# Shaping a nanobody against a bacterial helix-turn-helix protein

How does a binder cover a surface where greasy and charged side chains lie side by side? Burying hydrocarbon generally helps, but taking water away from a charge has a cost that a well-placed partner must repay. Our target, a bacterial helix-turn-helix domain protein, poses this problem across several helices and the loops between them.

The target sequence: MTEFQQQFSKRLKEIRIASGLSQEEFAEAVGVAPKTVSYWENGHNAISFNKLPVMANALGIPIYKLFVFTDSLTKNSNQDIMEFLSSMTEKERLTVLAVIKAILMLK

The starting nanobody (VHH): QLQLVESGGGLVQAGGSMRLSCAASRNLNNYAMGWHRQAPGKQRELVAKIVATYTGYADSVKGRFTISRDNTKNTVYLQMNSLKVEDTAVYYCAATHIPEGEEYWGQGTQVTVSS

Here is the predicted structure of the unmutated complex.
């Protein structure tokens, strides 16, 4: 099972849970057996290309969101911010700080 | 930031009908919408949900309640027919952003069914 298949299966489950659909309800909306949805979410089979639009429609999302895998982002947003800032010059970091302060003052 | 405002609640006789509305402050694309209710001393329960065109209902209201949405008006409705005293509760509109799962809730509207 490829890393891509694992990431897609995890993403599909996350989106289904966020939509509030059970595996049975999602299967009904897509026109497949509930076991097929379980296989998809556990990464046990390939998903045919023609099923992707049907899934997106059933979940009420644009199809590209099926492929926005969030596993590549850390759960620690402070670490992500620090890594981004570390790639900047000091002048760029000061500019970012000024923008942040301006945003907070609009509050 | 999504704001939800319920309206349409009030007092109604058992066997009567009532329609609740939930007005959203923005477009409801990419949101799963639902109606929940909370009776005094009880936990909040899901009553009806709508995701794209799929609708689902709690067993206690199947055949009596209908959820619908009008995306041109950013509004979700709950049509309640054959009302029972047991339907007395505060009714809340809820939205969940898909896929991130962020939830938004209205302040609720009281529905009271008298016998």
């Amino acid at each position: 099972m490829t890393e891509f298949q694992q990431q897609f299966s995890k993403r599909l489950k996350e989106i289904r849970i966020a939509s509030g659909l059970s595996q049975e309800e999602f299967a009904e909306a897509v026109g497949v057996a509930p076991k097929t949805v379980s296989y998809w979410e556990n990464g046990h089979n390939a998903i045919s290309f023609n099923k992707l639009p049907v899934m997106a429609n059933a979940l009420g999302i644009p199809i590209y969101k099926l492929f926005v895998f969030t596993d590549s982002l850390t759960k620690n947003s402070n670490q992500d911010i620090m890594e981004f800032l570390s790639s900047m010059t000091e002048k760029e970091r000061l500019t970012v700080l000024a923008v942040i302060k301006a945003i907070l003052m609009l509050k | 930031q999504l704001q939800l405002v319920e309206s349409g609640g009030g007092l109604v006789q058992a066997g009567g009908s009532m329609r609740l509305s939930c007005a959203a402050s923005r477009n409801l694309n990419n949101y799963a919408m639902g109606w929940h209710r909370q009776a005094p001393g009880k936990q909040r329960e899901l009553v009806a949900k709508i995701v794209a065109t799929y609708t689902g209902y709690a067993d206690s209201v199947k055949g009596r309640f209908t959820i619908s949405r009008d995306n041109t008006k950013n509004t979700v409705y709950l049509q309640m027919n054959s009302l029972k005293v047991e339907d007395t509760a505060v009714y809340y509109c809820a939205a969940t952003h898909i896929p991130e799962g962020e939830e938004y809730w209205g302040q609720g509207t009281q529905v009271t069914v008298s016998s």

All structures and outcomes here come from computational predictions of the interface, with nothing measured. Numbering runs sequentially along each chain and follows no antibody scheme. Each mutant is made from, and compared with, the best design so far, which we call the template.

## The CDR3 tip and the edge of CDR2

What happens when the binder's CDR3 proline becomes serine, in P99S? The mutation is computed to be neutral, so the template stays. Proline rests against the target's R11, I15 and K65. Serine keeps K65, gives up I15 and hydrogen-bonds to R11 through the backbone, apparently an even trade.

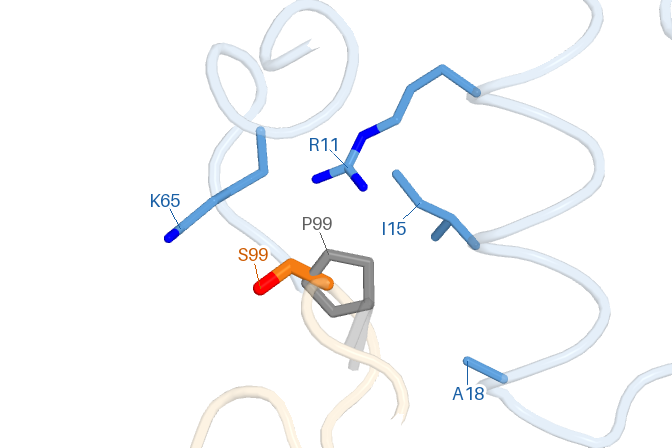
P99S is shown with the old side chain in gray, the new one in orange, and target residues R11, I15, A18 and K65 in blue. Dashes in these pictures mark polar contacts in a single prediction; the text goes by what most predictions agree on, which may be fewer bonds.

Does removing a hydroxyl from CDR2, with Y54F, matter? The mutant performs on a par with the template in silico, and tyrosine is kept. Either ring lies against the target's L21, E25 and E28, which suggests that the ring does most of the work. Elsewhere, the binder's I98 picks up target A18, to no evident benefit.

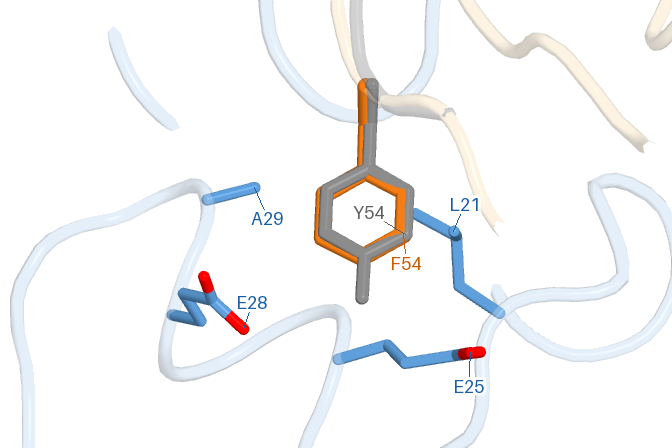
Y54F is shown beside target residues L21, E25, E28 and A29.

What about an aromatic ring in CDR3, with P99Y? This mutant underperforms in silico. Where proline meets the target's R11, I15 and K65, tyrosine leaves the binder without a reliable placement. The ring may be too bulky, but there are no trustworthy new contacts to confirm it.

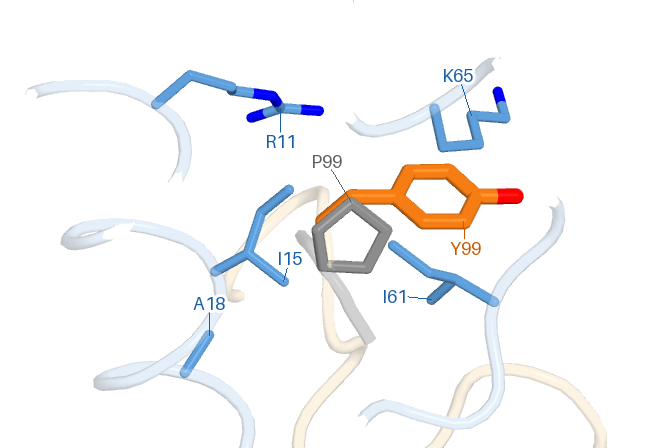
P99Y appears with target residues R11, I15, A18, I61 and K65.

And a small, branched side chain, P99V? The computed result is essentially unchanged, and proline remains. Valine touches the target's I61 and K65 and makes a backbone hydrogen bond to R11, while the binder's N30 also reaches I61. These gains plausibly offset the lost contact with target I15.

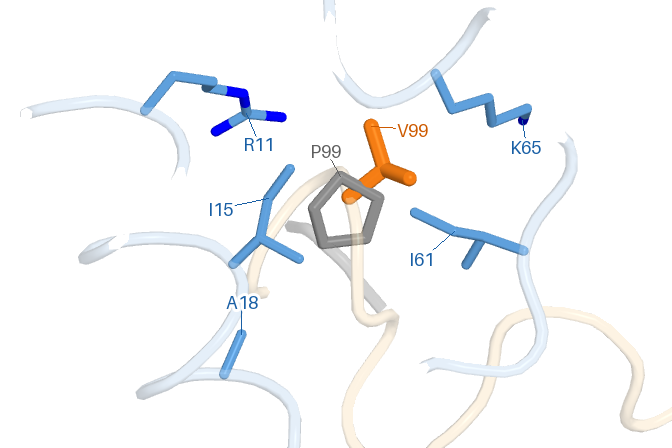
P99V appears with target residues R11, I15, A18, I61 and K65.

## Along CDR3, from position 98 to 100

Does moving a side chain's branch point, with I98L, make a difference? The mutant outperforms the template in silico and takes its place. Isoleucine contacts the target's S19 and I61. Leucine keeps both, adds A18 and forms a backbone hydrogen bond to K65. Since the two are isomers, the advantage probably lies in shape: branching farther from the backbone may let the loop settle more closely.

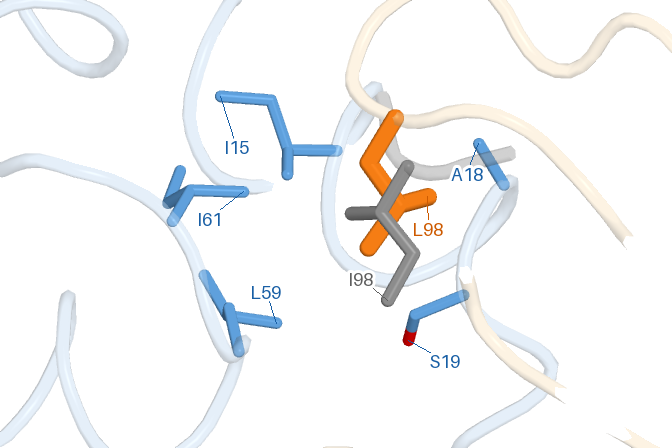
I98L is drawn among target residues I15, A18, S19, L59 and I61.

How does a larger hydrophobic residue fare there, in L98F? It is computed to be strongly unfavorable. Leucine's contacts with target A18, S19, I61 and K65 give way to a complex that cannot be modelled with confidence. A likely reading is that this space accepts an aliphatic branch but has no room for a rigid ring.

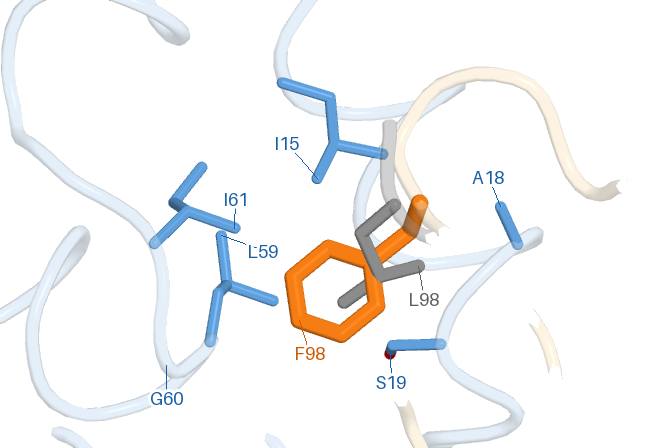
L98F is laid onto the template's pose, with target residues I15, A18, S19, L59, G60 and I61.

What if the binder's nearby glutamate becomes threonine, E100T? The mutant underperforms by a wide margin in silico. E100 has no consistent partner on the target, yet without it the binder's position becomes uncertain. The contacts do not explain this, though an effect on loop shape or overall charge is possible.

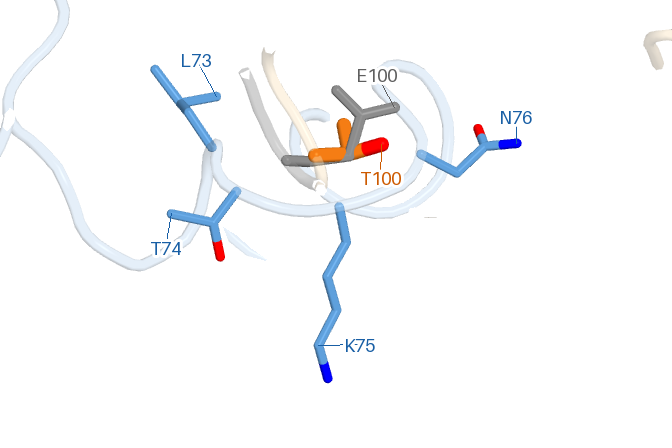
E100T is overlaid on the template's pose, with target residues L73, T74, K75 and N76.

How does a negative charge at the proline position, P99D, play out? The mutation is computed to be unfavorable. Aspartate forms salt bridges with the target's R11 and K65, both of which proline touches, but it loses I15. The binder also shifts, and its Y54 no longer rests on target E28. The new ion pairs may not repay the cost of desolvation and displacement.

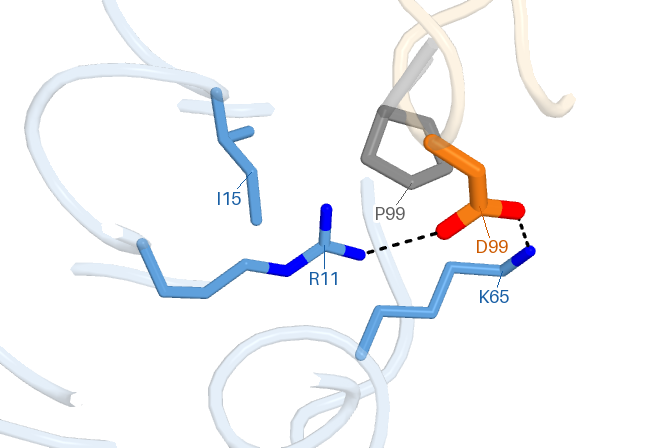
P99D is shown with target residues R11, I15 and K65.

## Beside the target's loops

What follows from exchanging a CDR2 lysine for tyrosine, K49Y? In silico, the mutant severely underperforms. Lysine donates a hydrogen bond to the backbone of target G20 and forms a salt bridge with E25, whereas tyrosine yields no dependable binding geometry. A neutral ring cannot reproduce that ion pair, which probably contributes to the loss.

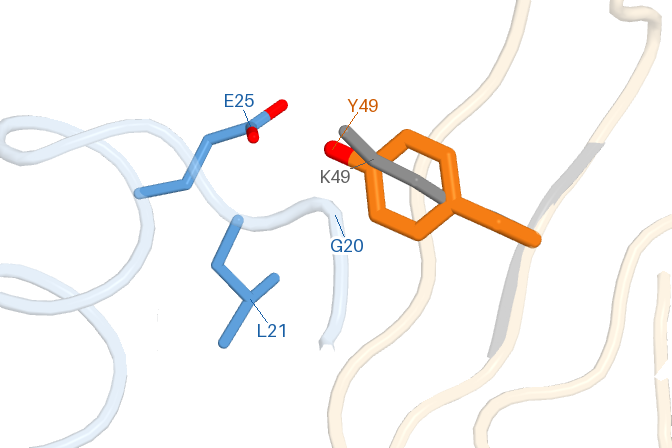
K49Y is placed on the template's pose beside target residues G20, L21 and E25.

What does a negative charge do in CDR1, with N30E? It is computed to be favorable, and this mutant becomes the template, carrying L98 with it. Asparagine only grazes the target's G60, I61, P62 and K65. The longer glutamate lies along I61 and P62 and forms a salt bridge with K65. It seems to suit this mixed patch by offering methylene groups to the nonpolar residues and a carboxylate to the lysine.

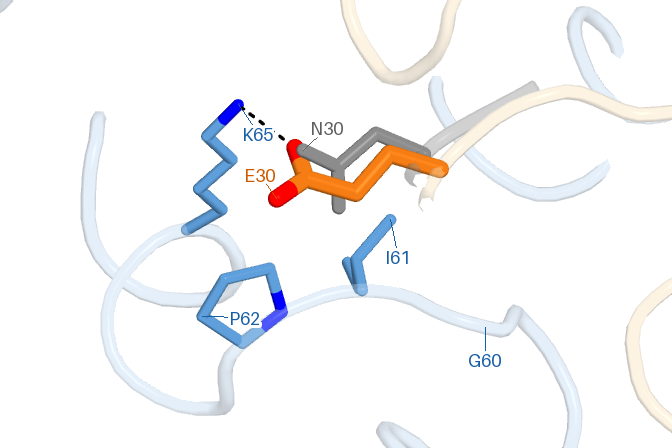
N30E is shown with target residues G60, I61, P62 and K65.

## The target's surface from R11 to E25

What happens when a CDR3 glycine acquires a side chain, in G101L? The mutant greatly outperforms the template in silico and is carried forward. Glycine merely brushes the target's A18, while leucine settles against E14 and I15. The neighbors adjust too: binder L98 gains target I15 and L59, and binder K49 closes on G20, although P99 loses its packing against R11 and I15. Leucine appears to cover unused helix surface and improve the fit around it.

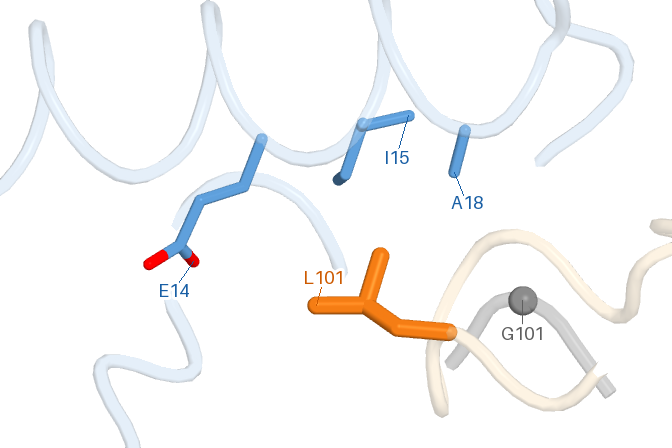
G101L is drawn against target residues E14, I15 and A18.

What does P99V do in this template? Now it is computed to be strongly unfavorable. Valine retains proline's backbone hydrogen bond to target R11 and its contact with K65, but loses I61. The binder's L98 and L101 both come away from target I15. Proline's rigidity may hold these leucines in position, which would explain why a mutation that is neutral in the starting design is costly here.

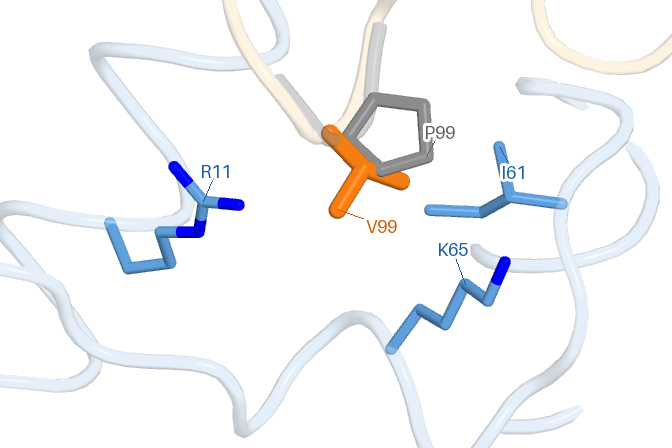
P99V is shown with target residues R11, I61 and K65.

Does the kind of positive charge in CDR2 matter, as in K49R? The mutant underperforms in silico. Arginine preserves lysine's interactions with target G20 and E25. However, the binder's Y54 loses its contacts with E25 and E28, including a hydrogen bond to the latter, and touches target A58 instead. The larger charged group may be nudging the ring out of place.

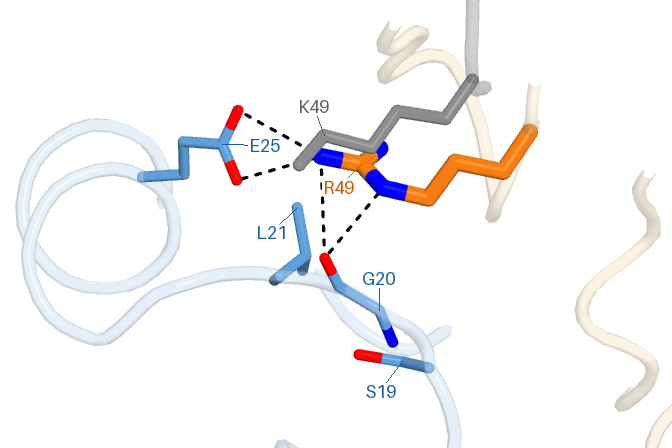
K49R appears with target residues S19, G20, L21 and E25.

How does an aromatic residue compare with leucine, in L101Y? The two are about level in silico, so leucine stays. Tyrosine still covers target E14 and I15, adds A18 and hydrogen-bonds to R11 and E14. Meanwhile the binder's L98 loses I15, and the gains and loss seem to cancel.

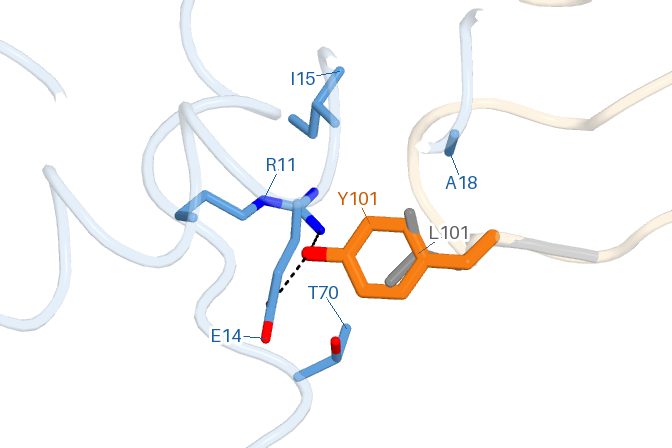
L101Y appears with target residues R11, E14, I15, A18 and T70.

## Position 52 in CDR2 and position 101 in CDR3

What comes of enlarging a CDR2 alanine, with A52L? The mutation is computed to be highly unfavorable. Alanine skims the target's N57, A58, L59 and G60. Leucine makes only glancing contact with N57, A58 and G60, and the binder's Y54 loses target A29. The added bulk finds no firm seat and may disturb how CDR2 sits.

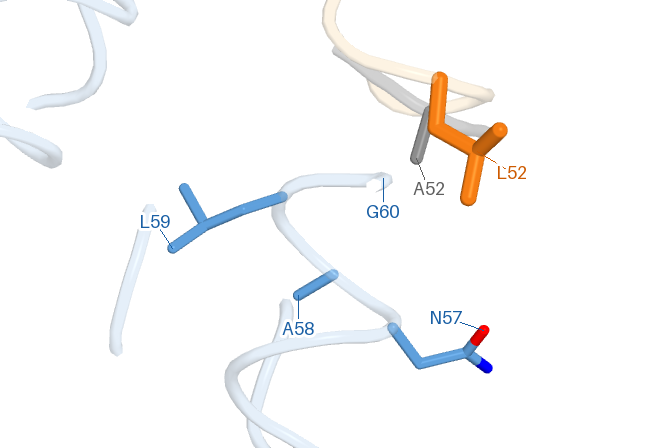
A52L is shown near target residues N57, A58, L59 and G60.

What about a positive charge near the target's E14, through L101K? This mutant underperforms sharply in silico. Lysine makes no salt bridge and contacts A18 in place of leucine's E14 and I15. Packing also lapses between binder E30 and target K65, binder T96 and target A18, and binder L98 and target I15. Since both leucine and tyrosine serve here, the position seems to need a broad nonpolar surface.

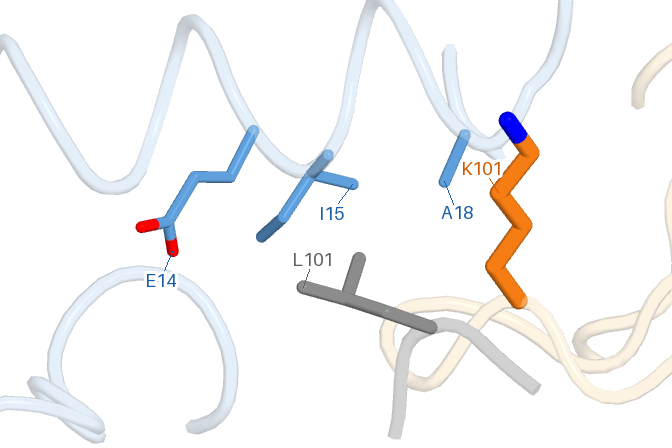
L101K is drawn with target residues E14, I15 and A18.

How does a side chain branched next to the backbone fare, in A52I? It is computed to be unfavorable, though less so than leucine, and alanine stays. Isoleucine turns alanine's faint touch on target G60 into firm contact, and the binder's E30 gains a backbone-to-backbone hydrogen bond with G60. These gains do not explain the decline, but the two mutants together suggest that room is limited.

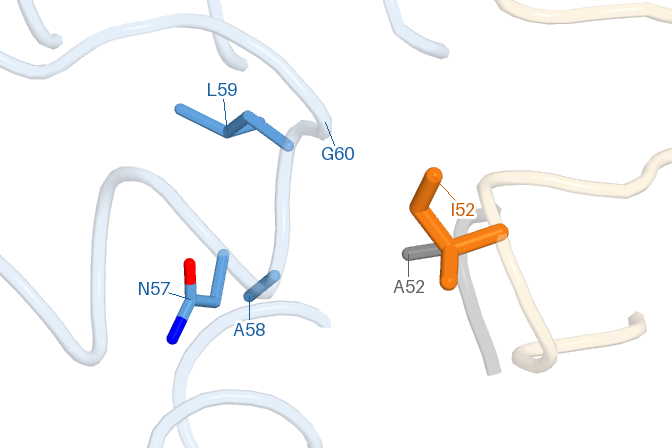
A52I is shown near target residues N57, A58, L59 and G60.

## The interface as a whole

The best design combines N30E, I98L and G101L, and it far outperforms the starting nanobody in silico, with a confidently predicted interface.

Its sequence: QLQLVESGGGLVQAGGSMRLSCAASRNLNEYAMGWHRQAPGKQRELVAKIVATYTGYADSVKGRFTISRDNTKNTVYLQMNSLKVEDTAVYYCAATHLPELEEYWGQGTQVTVSS

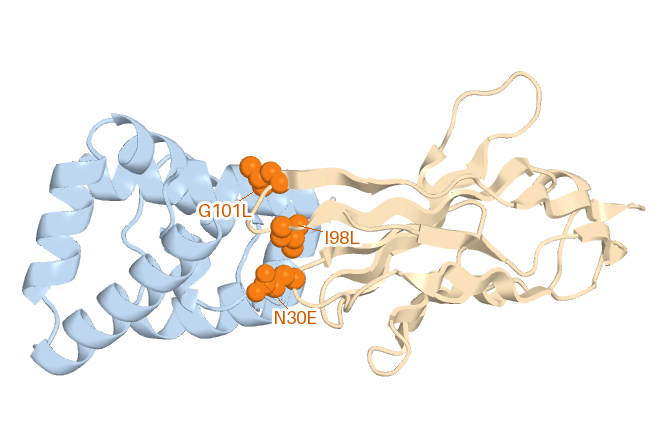
The whole final complex is shown with the target in pale blue, the binder in pale orange and the side chains that differ from the start as orange spheres.

So what does this target want from a binder? In CDR3, the predictions favor closely fitted nonpolar side chains: leucine at 98 against the target's I15, A18, S19 and L59, and leucine or tyrosine at 101 over E14 and I15. With both leucines present, they prefer proline to valine at 99. They also favor keeping E100, despite its lack of a steady partner.

In CDR1 and CDR2, they favor well-placed charges, with glutamate at 30 for the target's K65 and lysine at 49 for its G20 and E25. A ring at 54 covers target L21, E25 and E28. The binder's A32 and V51 also line the modelled interface, though neither is varied.

The predictions disfavor aromatic rings at 49, 98 and 99, extra bulk at 52, arginine at 49, aspartate at 99 and lysine at 101. On this surface, a new contact or a nearby opposite charge is not enough to raise predicted binding, so judge each side chain together with what happens to its neighbors.